Client: The target is sirohydrochlorin ferrochelatase from Bacillaceae.

Target sequence: MEAVLYVSHGSRIAAARHEAARFVEQCRRVIDIPIQELCFVELAEPDIVTGVDRCVAQGATRVIVVPLLLLSAGHAKHDIPAALDIARRRHPSVDILCGAPFGVHEAMIDIMIDRISEQSAPLDGESMILLVGRGSSDPDTKRDMSAIAALLKEKTNVPHVDVCFLAAIRPTLDEGLERAHASAYRRVFVVPYLLFTGVLMKTIERKLQGFSVSDKEWHLCSYLGDHPRLVLLIQQQVLSLSSVKKGA

Starting binder: MKFVSRMTDEQKEELQRLADEYRDIAENNDPEDGEIYEQLYAIVYDMWDLFHPTVDEDASKEEAEEVAEEFKQFLQDNVGGEDIYKEPMGQ

Co-folded model of the target and the binder:
Amino acid sequence: MEAVLYVSHGSRIAAARHEAARFVEQCRRVIDIPIQELCFVELAEPDIVTGVDRCVAQGATRVIVVPLLLLSAGHAKHDIPAALDIARRRHPSVDILCGAPFGVHEAMIDIMIDRISEQSAPLDGESMILLVGRGSSDPDTKRDMSAIAALLKEKTNVPHVDVCFLAAIRPTLDEGLERAHASAYRRVFVVPYLLFTGVLMKTIERKLQGFSVSDKEWHLCSYLGDHPRLVLLIQQQVLSLSSVKKGA
Amino acid sequence: MKFVSRMTDEQKEELQRLADEYRDIAENNDPEDGEIYEQLYAIVYDMWDLFHPTVDEDASKEEAEEVAEEFKQFLQDNVGGEDIYKEPMGQ
């Protein structure tokens, strides 16, 4: 019997944890697997090992681990694999498969274009995009965000896409907002590359409120989190991993 | 502290004021209250705004990790809130 174990980053904010749970409910409606559980890397219960234990207690002989992570950094490269090694030792007869973060994917570009189109303003030659990422000291994070920005620019034909980060690396959100403010573009679409609301979205909202002394149009786009294309991506990953033969 | 030593006297005074404000709020309120947690996070973000300019825009991976690690150590030593910094990790 198969299980899906969704792995979210976690948050101390109850609203953010509830949003992750609601997103998983959307996935349950389209993923025909009898056991589905949610766990967190940190800052919330259950943790990953407990999540696997719960799947096995319900009769799972295979656990398909689905990371709800945008990019590959410390959690995907270290924390999740380390927790799954513990889980494999606890349940040696259970087949544990782990998917990848969403990564640099055309569907993610399409989601961002949809979020921009929701602003009821033209994305044209007088416009730029400011892409706001979480940030990580892992150089793959900055490389991947640059690749996403390049694909977004290519697909939209917008004249400029800039990238900034909320933590760990530069340019920071403040630096990104100031560059956009100083630019010649009349419209700035601020695109949060975030799965769930949490304190990160509130930080963007707070900082953007400080930019009131310009004839620029500032459009804060919605985060990615509840977009139907994300649910489809997860469904596709689960189907792919479910087709892997045990012991292959 | 390597990166605190790069701050001006005014920046060090602001850093201390923010740490005092954090402790006052945390001591007098329920930190699991969502509005209180948001206030505490806003203070942590403003403290981080004092730390990140102490390195160059194109800092190496090593230097970026060093300033982030010093900031986590500062939070642990002065406000006990190093876990709140992890909230910017939620993706």

Consultant: The structures and the effects on binding are all computed predictions, not measurements.

Client: What happens with Y37A and D83S together in the binder?

Consultant: Predicted binding is weaker. Both original residues rest against target R12, with D83 forming a salt bridge and Y37 also reaching target I13. This candidate has no reliable bound arrangement, and neither mutation can be blamed individually.

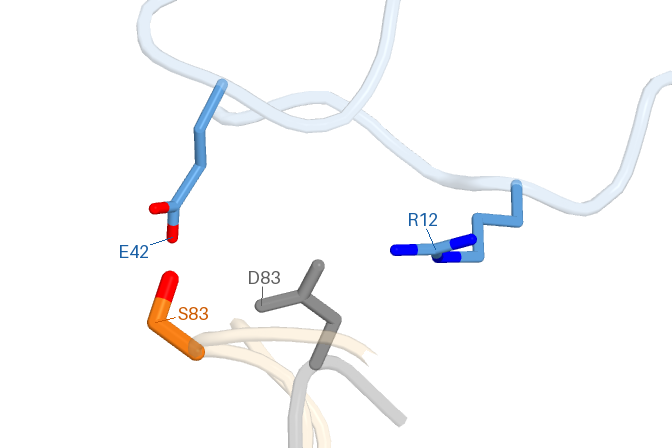
D83S near target R12 and E42, overlaid on the earlier pose, with the old side chain gray, the new orange and target residues blue. Dashes in these pictures mark polar contacts in a single prediction; the text counts only contacts that most of the models share.

Client: How about Y41F with D49L, both in helix 2?

Consultant: Computed binding is about the same, so neither is kept. Y41 contacts target V199, and F41 adds L200. L49 lies against target T172 and D174, removing a like-charge pairing with D174 but sacrificing a salt bridge to target K207.

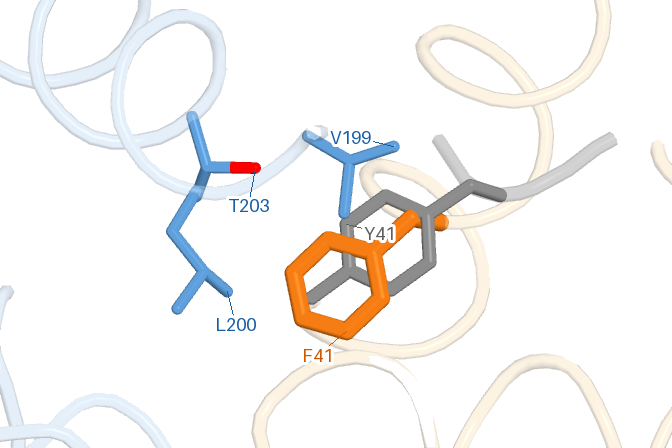
Y41F beside target V199, L200 and T203.

Client: What does Y41P do?

Consultant: Computed binding goes down. Where tyrosine met target V199, proline leaves the binder without a dependable placement. It removes the aromatic ring and may also distort the helix.

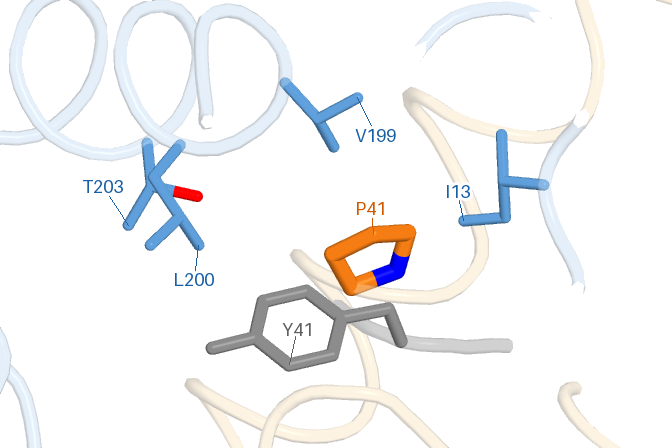
Y41P with target I13, V199, L200 and T203.

Client: And Y41T?

Consultant: It is computed to be unfavorable, with no trustworthy pose. Threonine is short and polar, probably a poor substitute for a ring covering target V199.

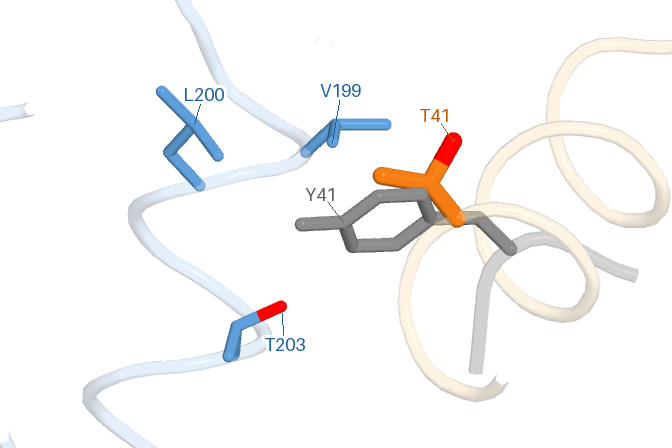
Y41T near target V199, L200 and T203.

Client: What about Y41F alone?

Consultant: Predicted binding is stronger, making this the best design so far. The ring still meets target V199, and dropping the hydroxyl plausibly suits that nonpolar surface. Binder Y45 gains a hydrogen bond to the target's L166 backbone, while binder Q91 stops packing against target R134. This suggests D49L offset the benefit earlier.

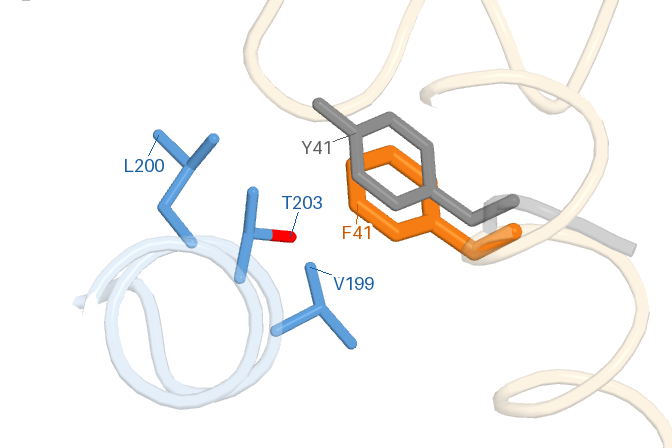
Y41F alongside target V199, L200 and T203.

Client: With F41 carried forward, how does E65H in helix 3 fare?

Consultant: Computed binding goes down. Glutamate sits against target S137, whereas histidine only grazes it. Binder W48 and H52 also lose hydrogen bonds to the target backbone, although binder D46 gains a salt bridge to target K207.

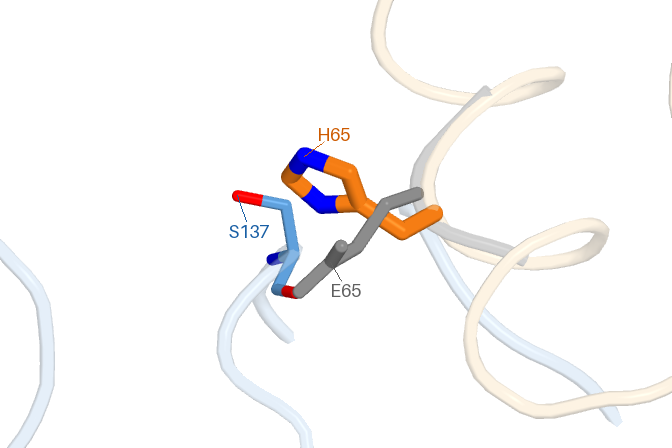
E65H near target S137, with the old binder overlaid on the new pose.

Client: And E38W in helix 2?

Consultant: Predicted binding is weaker. Tryptophan spreads over target V199, K202 and T203 but gives up glutamate's salt bridge to K202. The charge pair appears to be worth more than the added coverage.

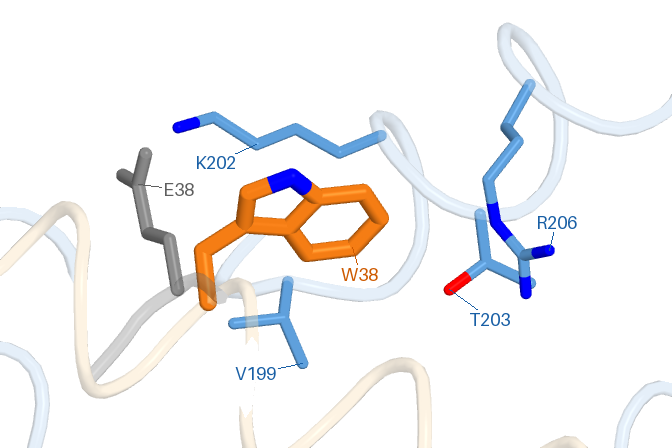
E38W among target V199, K202, T203 and R206.

Client: What does the loop mutation V55R do?

Consultant: It is computed to be unfavorable. V55 leans on target R170 and hydrogen-bonds to it through its own backbone. Arginine bonds to the target's A168 backbone instead, perhaps because its positive charge sits poorly beside R170.

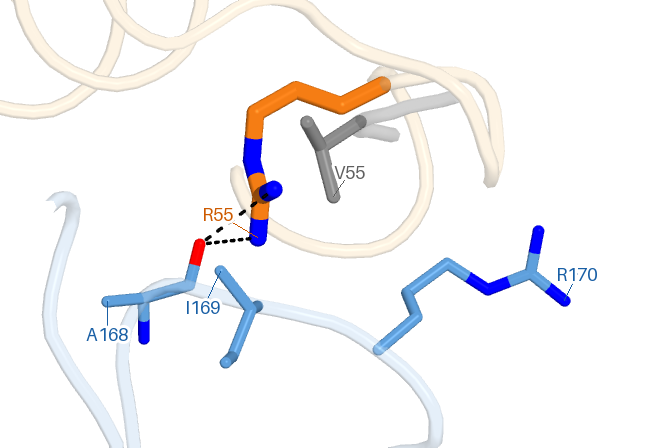
V55R with target A168, I169 and R170.

Client: How does E65L compare?

Consultant: Computed binding goes down sharply. Leucine still contacts target S137, so that contact doesn't explain the drop. As with E65H, binder W48 and H52 lose hydrogen bonds; glutamate may help position this region.

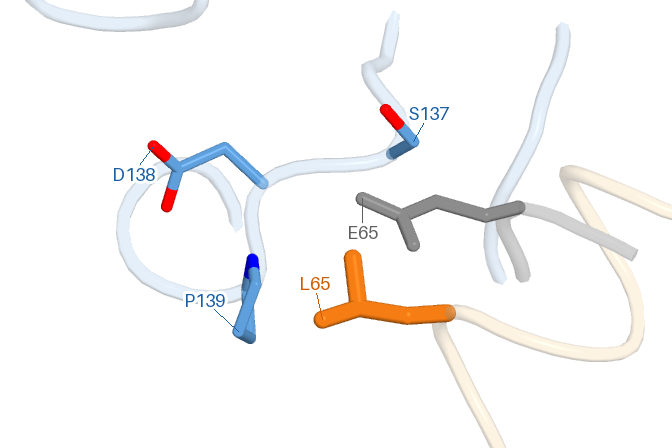
E65L beside target S137, D138 and P139.

Client: What about A64Y with Q91E?

Consultant: Predicted binding is essentially unchanged, and neither is kept. A64 touches target S137, while tyrosine reaches target A168 and I169 and bonds to the R170 backbone. At the binder's tail, E91 trades a backbone hydrogen bond to target H75 for packing. Binder W48 and V55 lose contacts, so gains and losses may cancel.

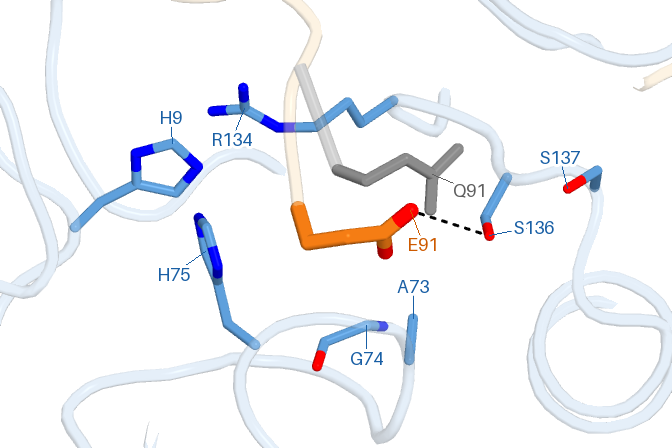
Q91E near target A73, G74, H75 and R134.

Client: And Y37I?

Consultant: Predicted binding is much weaker. Isoleucine still meets target R12 and I13, but the binder shifts, and its Y45 and W48 lose hydrogen bonds to the target's L166 backbone. Tyrosine's broad ring may seat helix 2 in a way a branched side chain cannot.

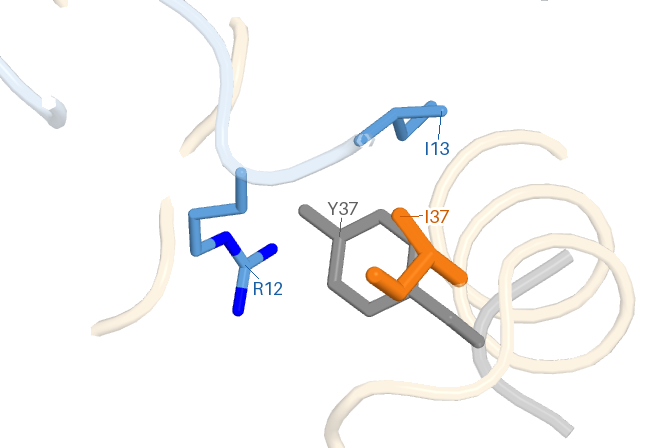
Y37I against target R12 and I13.

Client: How does the candidate with K61Y and A64R do?

Consultant: Computed binding goes down. Y61 keeps lysine's contacts with target S137 and P139 and adds D138, while position 64 switches from target S137 to I169. Binder W48 and H52 lose contact with target A167, which may contribute, but the mutations' effects can't be separated.

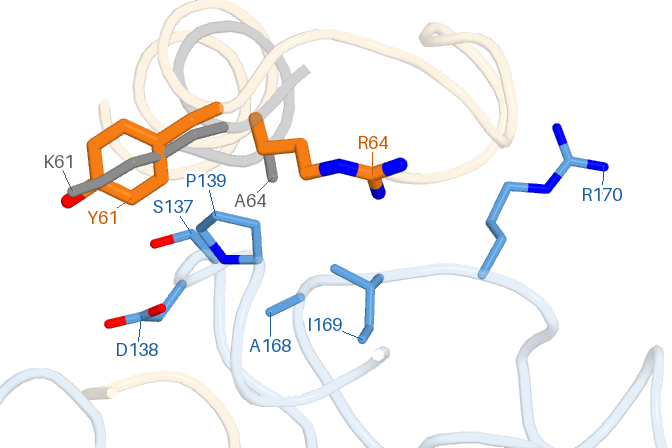
K61Y and A64R with target S137, D138, P139 and I169.

Client: What happens with F41S?

Consultant: It is computed to be strongly unfavorable, and no reliable pose emerges. Serine, like proline and threonine, removes the ring that covers target V199, suggesting this position needs a large aromatic surface.

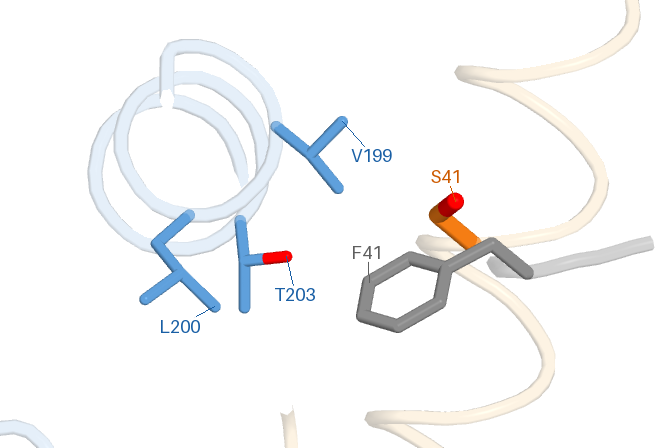
F41S near target V199, L200 and T203.

Client: And D46W with D83Y?

Consultant: Predicted binding is far weaker, with the binder's placement uncertain. D46 forms a salt bridge with target R206, and D83 with target R12. Bulky neutral rings cannot replace those charge pairs, a likely cause, though each mutation's share is unknown.

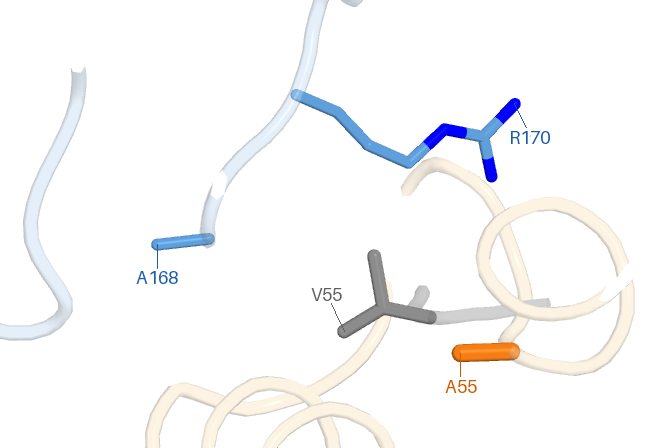
D46W beside target T203 and R206.

Client: What about G34D with P88L?

Consultant: Computed binding goes up substantially, and both join F41 in the best design so far. G34 has no consistent contact, whereas D34 rests on target I13. In helix 4, P88 brushes target R134 and L200, and leucine extends that light touch to L166 and A167. Binder P31 also gains a backbone hydrogen bond to target R12, and binder E87 reaches target V199. Replacing glycine and proline may steady the helices, but neither mutation can take sole credit.

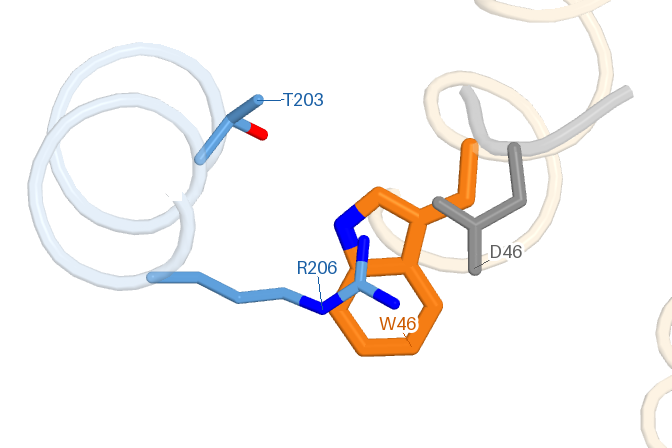
Client: How do D34T and K61Q fare together?



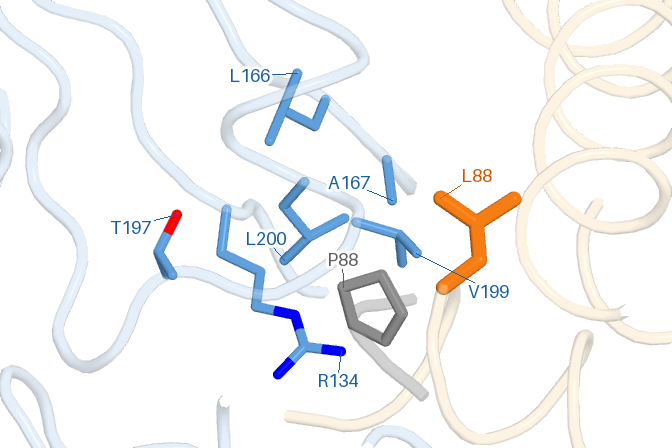
Client: How do D34T and K61Q fare together?

Consultant: Predicted binding holds about level, so D34 and K61 stay. Threonine touches target I13 more lightly than aspartate, and glutamine keeps lysine's contacts with target S137 and P139. Neither charge appears essential, unless opposing effects cancel.

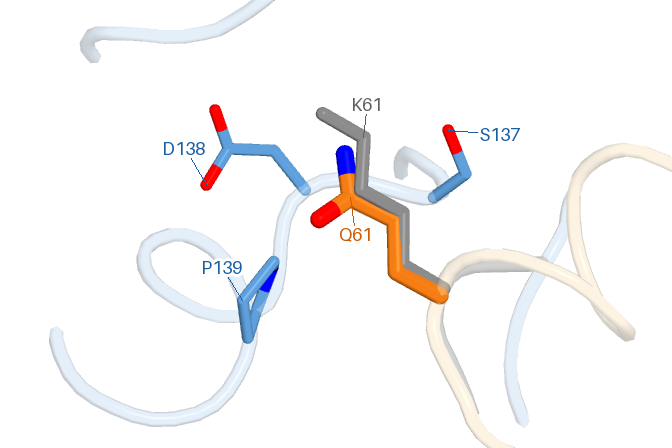
K61Q near target S137, D138 and P139.

Client: What does H52A in helix 2 do?

Consultant: Predicted binding is stronger, so it is kept. Histidine contacts target A167, I169 and T172 and bonds to the I169 backbone; alanine merely skims R170 and T172. However, binder A42 gains a backbone hydrogen bond to target R206, while binder Y45 and D46 engage target K207. The smaller side chain may let the helix settle differently. Binder W48 loses its bond to target L166 here too, so that loss alone cannot explain earlier declines.

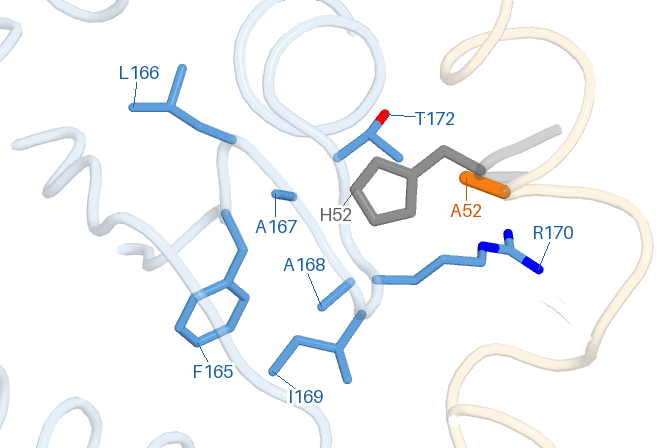
H52A with target A167, I169, R170 and T172.

Client: Which design is best overall?

Consultant: The one carrying G34D, Y41F, H52A and P88L, whose predicted binding is far stronger than the start's, with a confidently modelled interface.

Final sequence: MKFVSRMTDEQKEELQRLADEYRDIAENNDPEDDEIYEQLFAIVYDMWDLFAPTVDEDASKEEAEEVAEEFKQFLQDNVGGEDIYKELMGQ

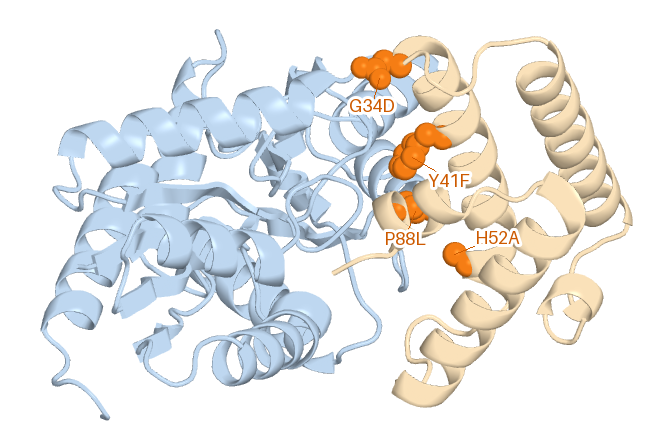
The final complex, with the target pale blue, the binder pale orange and the side chains changed from the start as orange spheres.

Client: What does this target want from a binder?

Consultant: The predictions favor aromatic residues along helix 2: Y37 against target R12 and I13, F41 against V199 and L200, and Y45 and W48 along target L166 to A168. They also favor acidic partners for the target's positive charges, pairing binder E38 with K202, D46 with R206 and K207, E57 with R179, and D83 with R12. Binder E87 and Q91 add hydrogen bonds around target S11 and R134.

Elsewhere on the binder, they favor a small residue at 52, valine at 55, glutamate at 65, and D34 together with L88. They disfavor losing the rings at 37 or 41 and trading salt bridges for aromatic bulk, even where the larger side chain touches more of the target.